# An antibody Fv against a TrmB N-terminal domain protein

The target is the transcription regulator TrmB N-terminal domain-containing protein from Candidatus Bathyarchaeota archaeon.

Target sequence: MSLERIVKAIMSMNLSENDAQVYIFLALNGPHRAREISRRMDLYKGQLYRSLRNLRDKDIALATDHSPAVFSVIPFEKVLDMLVEIRKEQESAIRDAKEELLSSWQKVIKRNSKNN

Starting Fv, with residues numbered sequentially along each chain: VH: QVQLQESGPGLVEPSGTLSLTCAVSGGSITSKQRWTWVRQTPGTGLEWIGEININGRTEYNPSLKSRVTISVDKSKNQFSLKLSSVIAADTAAYYCARLEIVASPYEYWGQGTLVTVSS VL: DIQMTQSPSSLSASVGDRVSITCRASQNVSRSLNWYQQKPGKAPKLLINAASNLQSGVPSRVSGSGSGTDFTLTISSLQSEDFATYYCQQSFSAFLTFGQGTKVEIK

The two are predicted to dock like this:
Amino acid sequence: MSLERIVKAIMSMNLSENDAQVYIFLALNGPHRAREISRRMDLYKGQLYRSLRNLRDKDIALATDHSPAVFSVIPFEKVLDMLVEIRKEQESAIRDAKEELLSSWQKVIKRNSKNN
Amino acid sequence: QVQLQESGPGLVEPSGTLSLTCAVSGGSITSKQRWTWVRQTPGTGLEWIGEININGRTEYNPSLKSRVTISVDKSKNQFSLKLSSVIAADTAAYYCARLEIVASPYEYWGQGTLVTVSS
Amino acid sequence: DIQMTQSPSSLSASVGDRVSITCRASQNVSRSLNWYQQKPGKAPKLLINAASNLQSGVPSRVSGSGSGTDFTLTISSLQSEDFATYYCQQSFSAFLTFGQGTKVEIK
Repeated sequence: MSLERIVKAIMSMNLSENDAQVYIFLALNGPHRAREISRRMDLYKGQLYRSLRNLRDKDIALATDHSPAVFSVIPFEKVLDMLVEIRKEQESAIRDAKEELLSSWQKVIKRNSKNN
Repeated sequence: QVQLQESGPGLVEPSGTLSLTCAVSGGSITSKQRWTWVRQTPGTGLEWIGEININGRTEYNPSLKSRVTISVDKSKNQFSLKLSSVIAADTAAYYCARLEIVASPYEYWGQGTLVTVSS
Repeated sequence: DIQMTQSPSSLSASVGDRVSITCRASQNVSRSLNWYQQKPGKAPKLLINAASNLQSGVPSRVSGSGSGTDFTLTISSLQSEDFATYYCQQSFSAFLTFGQGTKVEIK
């Protein structure tokens, strides 16, 4: 399995390439402070903190409460479990939208047919 | 495949400047990689000198920082090392390398070149 | 600076032996610890990154373990091509440092 496929899988969770790369860095290398991550990955401070925020908002990254904060990530298997759940939710939403729209469409067709 | 090759003078006089170039072939210097110099002696082993990215940002070994300049020439697909005010202890095999950002662990190293500091 | 100390500095072993090399960091480096193999006249070759991730083309008899400050490289059944010098290297900080090396020699 190529690293590129892993990056694309993570990005499919509405995450950027930088977000995926920060995730992979922490998953492989363990907990680090933002300064070390920024230097190792050649990311400007703003870019890094945006990615850390995006990952934390999805409950993929964690930060310690103390200064300087140490960042870590959940195991990749759990990230894939999250992706599976997102896909299930999307499938259900599409089914619900289809049923609702088809019902509305049938009402439009019946109305037009009676008026003619 | 990516290949790296060091070139430069093998002999440098004390207090002079060591100057090496690493030519990159089979790929291009990009912003996502770390272009690195490492040296080695039997007495000190492997020592990281520093690195540069495509945008010219550098990190240097603190013990060498005052004497080291690493630069990149995108048009020639090369990066370079200058070490000023050399002494006998700077005699070493010098390697250039491409060390990937952690997400892609592939590394490429040059064959190394011996630089001797002697009168 | 993060100092890396390897043990032993050298060892003699026979084909088929189990070999372990330890590396100690002067401070916590999480799993940002690499292992390299170097043969005479050659550049170092990355074997393991992030403490335990085996690189492509490296035989499964080679393994790495550890986190924090104490790390181990193990070769479960030494082969003739494994006689080389091995280095650990921390990549936790921006300033990479190597251990002093461990020479594995034929007995």

Every structure and outcome here is a computed prediction, and none comes from an experiment.

## The margins of the interface

Introduced into the starting design, our first reference, heavy-chain N55K is predicted to be neutral for binding. Neither the asparagine nor the lysine makes a lasting contact from this CDR-H2 position, so the added charge has no evident partner. Elsewhere, light-chain S32 loses its packing against target N29 at no apparent cost. The reference stays as it is.

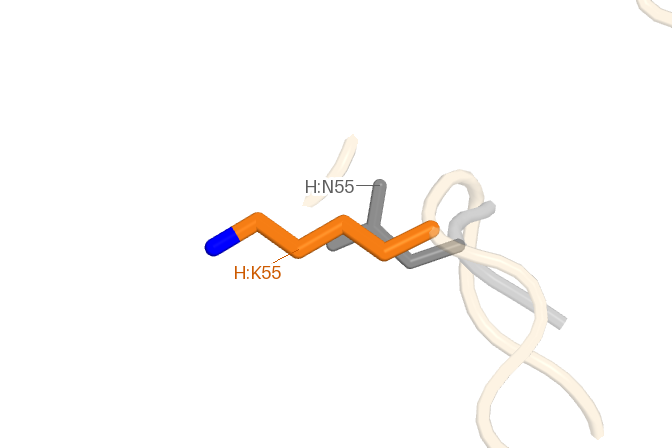
Heavy-chain N55K has no target residue near enough to draw; in the close-ups, old side chains are gray, new ones orange and target residues blue. Throughout, dashed lines are the polar contacts of just the one model drawn; the text goes by what most predictions agree on, which may be fewer bonds.

The next variant carries light-chain F95L, with no net effect on predicted binding. The CDR-L3 phenylalanine only grazes target R39, and the smaller leucine gives up even that. The ring seems to contribute little here, and the swap is not kept.

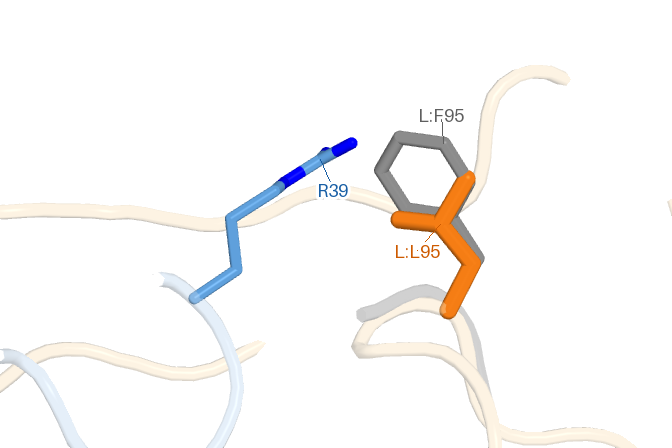
Light-chain F95L is shown with target R39.

Heavy-chain A103G, in CDR-H3, appears to leave modeled binding unaffected. The alanine brushes target L3 and Q21, while the glycine brushes L28 instead. Removing a methyl group that is hardly engaged changes little, and the alanine stays.

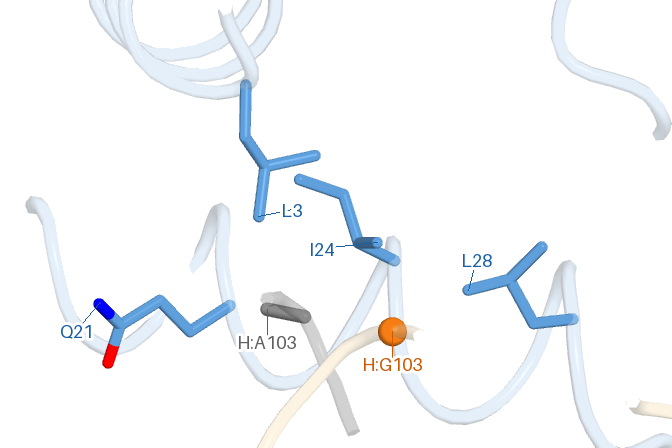
Heavy-chain A103G is shown with target L3, Q21, I24 and L28.

## The helix end at target R39 and R40

Heavy-chain R34K is a predicted improvement. The CDR-H1 arginine makes only glancing contact with target R40, whereas the lysine hydrogen-bonds to the backbone of R39 and R40. These residues lie near the end of a helix, where carbonyl oxygens tend to be exposed, and a compact ammonium group probably fits among them better than a broad guanidinium. That seems to outweigh the nearby positive charge of R40 and the loss of light-chain S32 packing against N29. This variant becomes the reference.

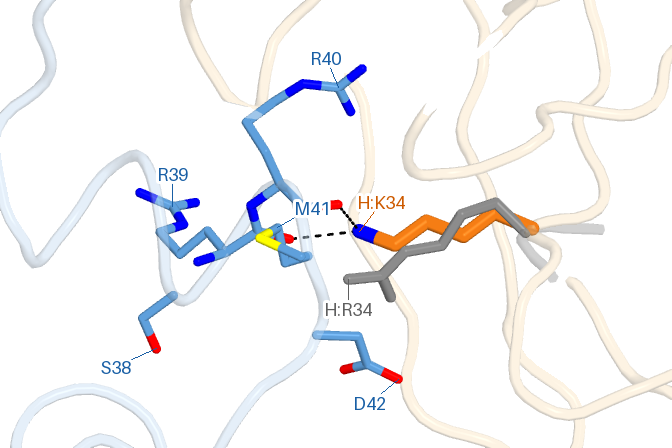
Heavy-chain R34K is shown with target S38, R39, R40, M41 and D42.

The binder is next changed by heavy-chain K34R/light-chain A94V, and predicted binding is impaired. Returning to arginine loses the backbone hydrogen bonds but keeps the like charge beside target R40. In CDR-L3, the valine rests against target R39 just as the alanine does. The reversal is the likelier cause, since we have already compared lysine and arginine on their own, though the valine may contribute. Neither swap is kept.

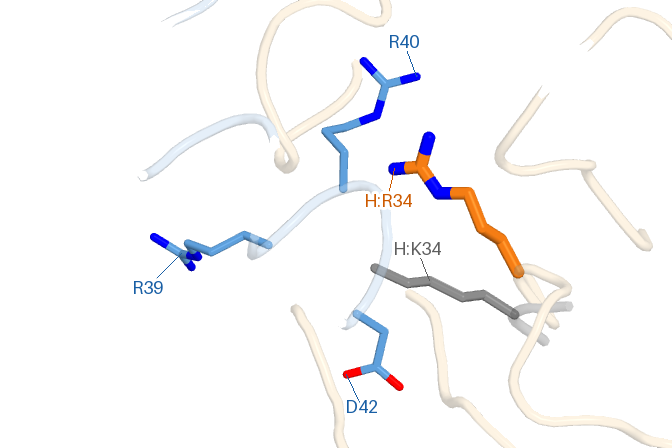
Heavy-chain K34R, from the K34R/A94V variant, is shown with target R39, R40 and D42.

## Around target L28 and the G30–R33 loop

Modeling heavy-chain A103P leaves binding about where it is in the reference. The alanine skims target L3 and L28, and the proline makes fuller contact with L3 and I24. A nonpolar ring suits those side chains, yet the extra packing brings no clear gain. With glycine, alanine and proline all comparable, the position looks permissive, and the alanine stays.

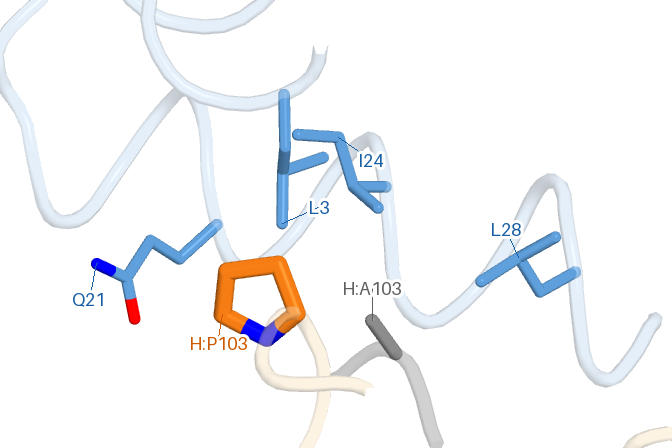
Heavy-chain A103P is shown with target L3, Q21, I24 and L28.

Light-chain S30D is a large setback for predicted binding. In the reference, this CDR-L1 serine lies against target G30 and P31 and hydrogen-bonds to the P31 backbone. The variant cannot be placed on the target with confidence, so there are no new contacts to read. My inference is that this close approach needs a small, neutral side chain: aspartate is larger, costly to desolvate and unable to donate a hydrogen bond to a carbonyl. The serine stays.

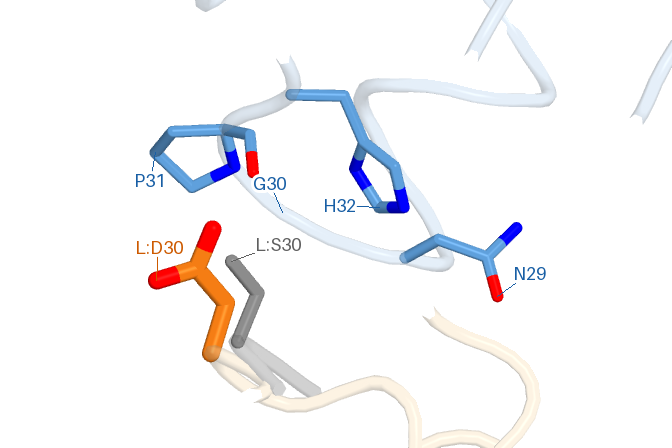
Light-chain S30D is shown with target N29, G30, P31 and H32, with the variant laid onto the reference pose.

With light-chain N53T, there is no net change in predicted binding. Both side chains sit at the fringe of target L28 from CDR-L2. One small polar residue seems as good as the other at so loose a contact, and the reference is unchanged.

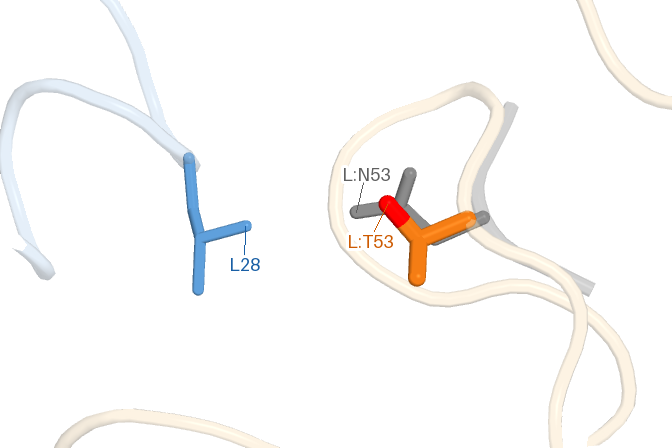
Light-chain N53T is shown with target L28.

Light-chain F92Y appears to enhance binding in the model. The CDR-L3 phenylalanine lies against target H32 and E36. Tyrosine preserves that packing and adds a hydrogen bond to the R33 backbone, presumably through its hydroxyl. A ring with some polar character plausibly suits this polar patch better than a plain hydrocarbon one. The variant becomes the reference and carries heavy-chain K34 along with it.

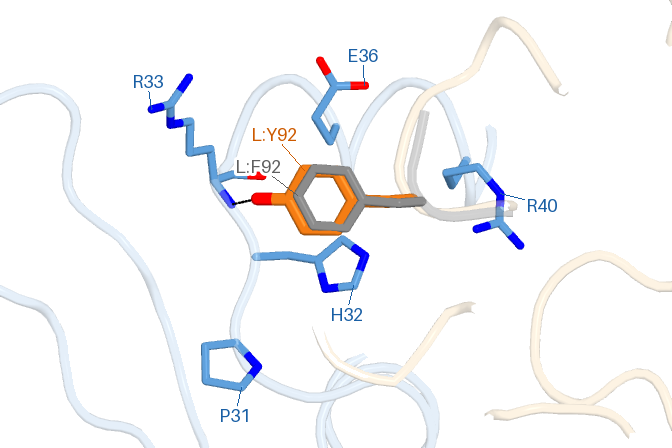
Light-chain F92Y is shown with target P31, H32, R33, E36 and R40.

Introduced together, heavy-chain K34E/light-chain S30F are predicted to set binding back severely. The variant has no reliable placement on the target. In the reference, the lysine bonds to the backbone of target R39 and R40 and lies against D42, while the serine fits against G30 and bonds to the P31 backbone.

Glutamate might look attractive near arginines, but it cannot donate to carbonyls and would bring a negative charge toward D42. Phenylalanine is bulky and has no hydroxyl, so it too departs from the small, polar serine. Either swap could be responsible, and both are dropped.

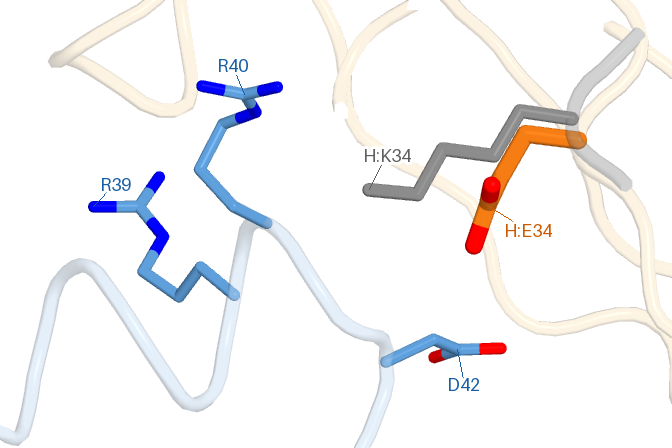
Heavy-chain K34E, from the K34E/S30F variant, is shown with target R39, R40 and D42, with the variant laid onto the reference pose.

## The heavy chain along target R40 to Y44

The next variant combines heavy-chain N53S/Y106L, and predicted binding improves. In CDR-H2, the serine keeps the asparagine's hydrogen bond to target D42 but gives up its packing. Neither residue at position 106, in CDR-H3, holds a contact with the target.

The surrounding heavy-chain contacts also shift: N55 now hydrogen-bonds to D42, R57 settles against D42, and L99 meets R40, while K32 loses a salt bridge to target E17. The shorter serine may let its neighbors close around the aspartate, but an indirect effect of the leucine is also possible. Both swaps go into the new reference.

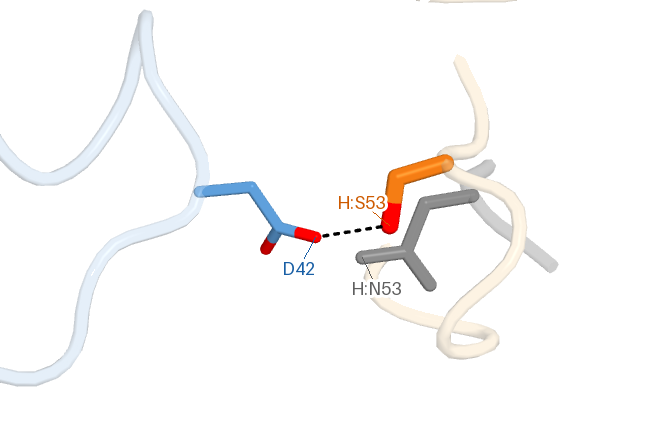
Heavy-chain N53S, from the N53S/Y106L variant, is shown with target D42.

Heavy-chain L99S/light-chain F95H appears to impair modeled binding. The CDR-H3 leucine lies against target R40, which the serine does not engage, and the histidine loses the phenylalanine's faint contact with R39. Light-chain S93 also loses its backbone hydrogen bond to R40, although the salt bridge from heavy-chain K32 to E17 returns. A poorer enclosure around R40 is a reasonable reading. Leucine was tolerated at light-chain 95, but histidine is different chemistry, so neither swap can take the blame alone. The pair is dropped.

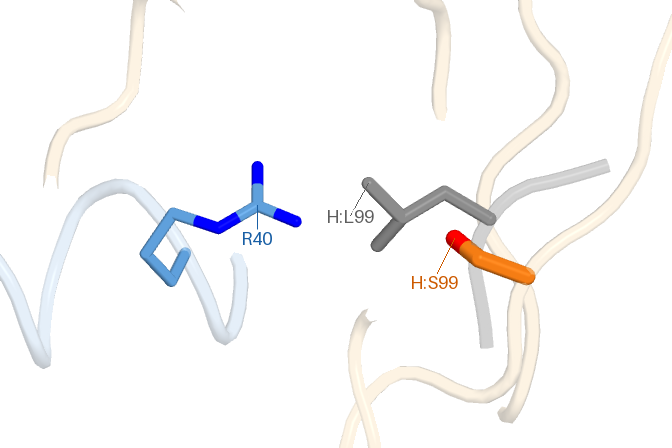
Heavy-chain L99S, from the L99S/F95H variant, is shown with target R40.

Heavy-chain S104P is a predicted setback. The CDR-H3 serine hydrogen-bonds to target R40, while the proline makes no lasting contact. Proline has neither a hydroxyl nor a backbone NH, and it restricts the shape of the loop, so the cost could come from the lost bond, the loop geometry or both. A new hydrogen bond from light-chain S32 to the target N29 backbone does not make up for it, and the serine stays.

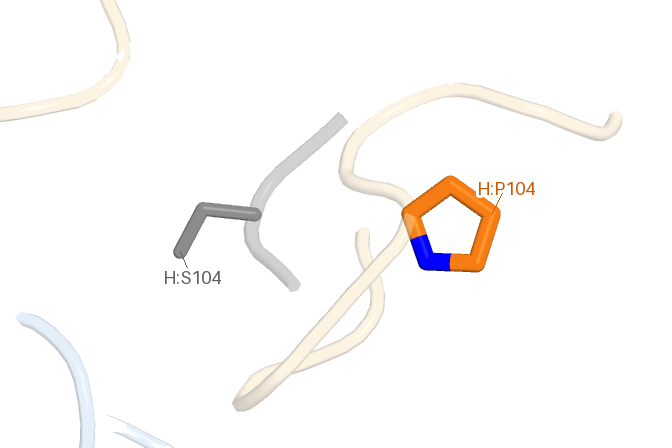
Heavy-chain S104P is shown with the reference laid onto the variant's pose, and no target residue is near enough to draw.

Changing the binder by heavy-chain I54L/R57N has no net effect on predicted binding. Both sites are in CDR-H2, and position 54 stays clear of the target with either side chain. R57 forms a salt bridge with target D42 and lies against D42 and Y44. The asparagine keeps the D42 packing and offers a hydrogen bond in place of the salt bridge, but no longer reaches Y44. Heavy-chain L99 also loses contact with R40. The reference is unchanged.

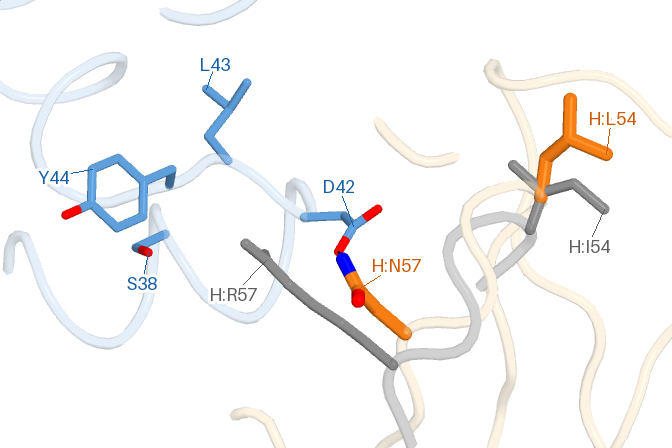
Heavy-chain I54L/R57N is shown with target S38, D42, L43 and Y44.

Modeled on its own, heavy-chain R57N likewise appears to leave binding unaffected. The asparagine makes the same exchange at target D42, so a neutral donor seems sufficient here and the Y44 contact dispensable. At target R40, the heavy-chain L99 contact goes and a backbone hydrogen bond from light-chain A94 appears. That L99 contact can evidently be lost without a net penalty, so its loss alone may not explain the L99S/F95H result. The arginine stays.

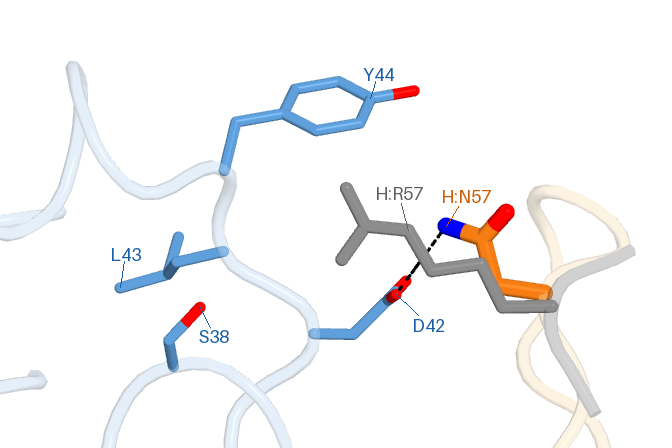
Heavy-chain R57N is shown with target S38, D42, L43 and Y44.

## Side chains facing target H32 and M41

Light-chain Y92H is predicted to be a neutral change. The histidine still lies against target H32, but loses the tyrosine's contact with E36 and its hydrogen bond to the R33 backbone. Target R40 again trades heavy-chain L99 for the backbone of light-chain A94. The local contacts do not explain why histidine holds up so well. The result fits a preference for a polar ring, and it shows that the R33 bond is not essential. The tyrosine stays.

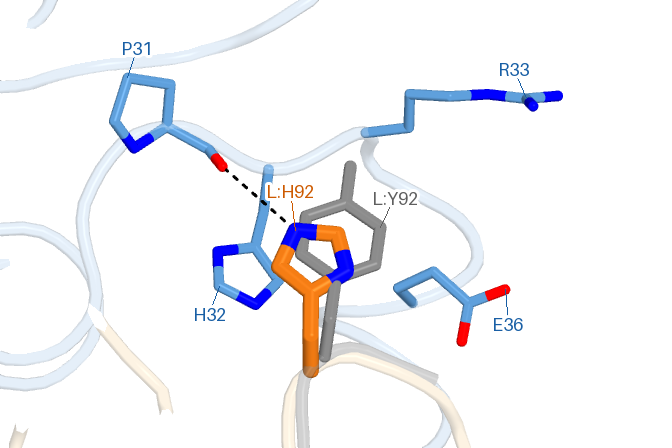
Light-chain Y92H is shown with target P31, H32, R33 and E36.

With heavy-chain R57N/I101N, predicted binding is impaired. N57 hydrogen-bonds to target D42 as before, but in CDR-H3 the isoleucine's contact with target M41 disappears. Heavy-chain N55 also loses D42 and L99 loses R40, while K32 regains E17. Because R57N alone is neutral, the decline points to I101N, at least in this combination. A polar amide is probably a poor substitute for a branched hydrocarbon beside methionine. Neither swap is kept.

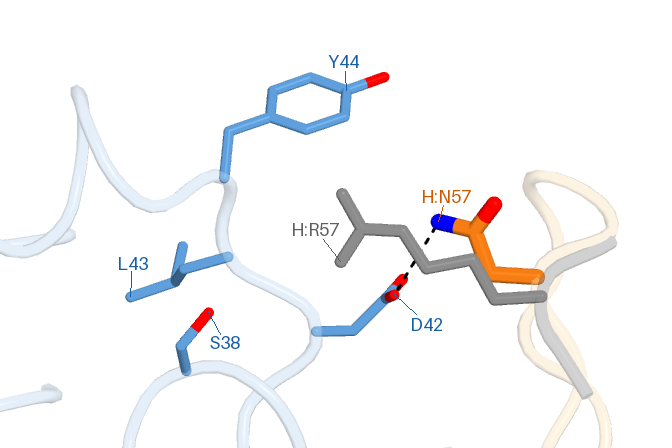
Heavy-chain R57N, from the R57N/I101N variant, is shown with target S38, D42, L43 and Y44.

## What this target asks of a binder

The best design carries heavy-chain R34K/N53S/Y106L and light-chain F92Y. It is predicted to bind far better than the starting Fv, and its interface is modeled with confidence.

Final sequences: VH: QVQLQESGPGLVEPSGTLSLTCAVSGGSITSKQKWTWVRQTPGTGLEWIGEISINGRTEYNPSLKSRVTISVDKSKNQFSLKLSSVIAADTAAYYCARLEIVASPLEYWGQGTLVTVSS VL: DIQMTQSPSSLSASVGDRVSITCRASQNVSRSLNWYQQKPGKAPKLLINAASNLQSGVPSRVSGSGSGTDFTLTISSLQSEDFATYYCQQSYSAFLTFGQGTKVEIK

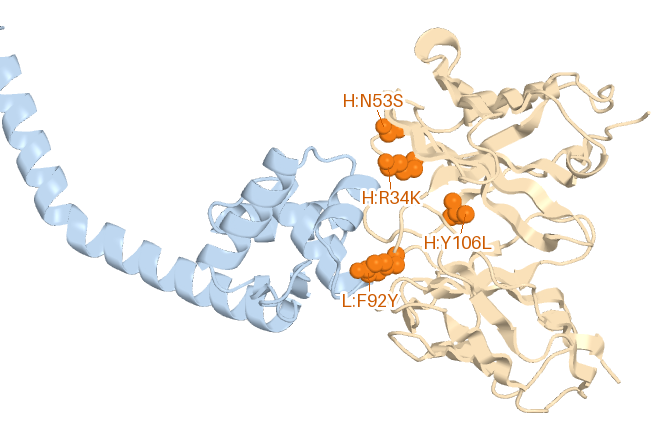
The final complex shows the target in pale blue and the binder in pale orange, with side chains that differ from the start as orange spheres.

The predictions favor a binder that surrounds target R39 and R40 at the helix end. Heavy-chain 34 does best with lysine, which bonds to the R39 backbone in the final model. Heavy-chain S104 and the backbone of light-chain S91 and S93 hydrogen-bond to R40. Heavy-chain E51 and E59 form salt bridges with R40 and R39, respectively, though neither is varied here.

Next door, target M41 appears to want a hydrophobic partner such as heavy-chain I101. D42 favors hydrogen-bond donors at heavy-chain 53, 55 and 57, and the donor at 57 need not be charged.

Along the target's A27–R33 stretch, the models favor a small, neutral serine at light-chain 30 and a polar ring, tyrosine or histidine, at light-chain 92. Light-chain R31 and S32, also left unvaried, supply hydrogen bonds there. Heavy-chain 103 and light-chain 53 tolerate the swaps tried but gain nothing clear from them.

The predictions argue most directly against aspartate at light-chain 30, proline at heavy-chain 104 and a return to arginine at heavy-chain 34, and probably against asparagine at heavy-chain 101. Heavy-chain K34E/light-chain S30F and heavy-chain L99S/light-chain F95H are disfavored as pairs, with each swap's share unresolved.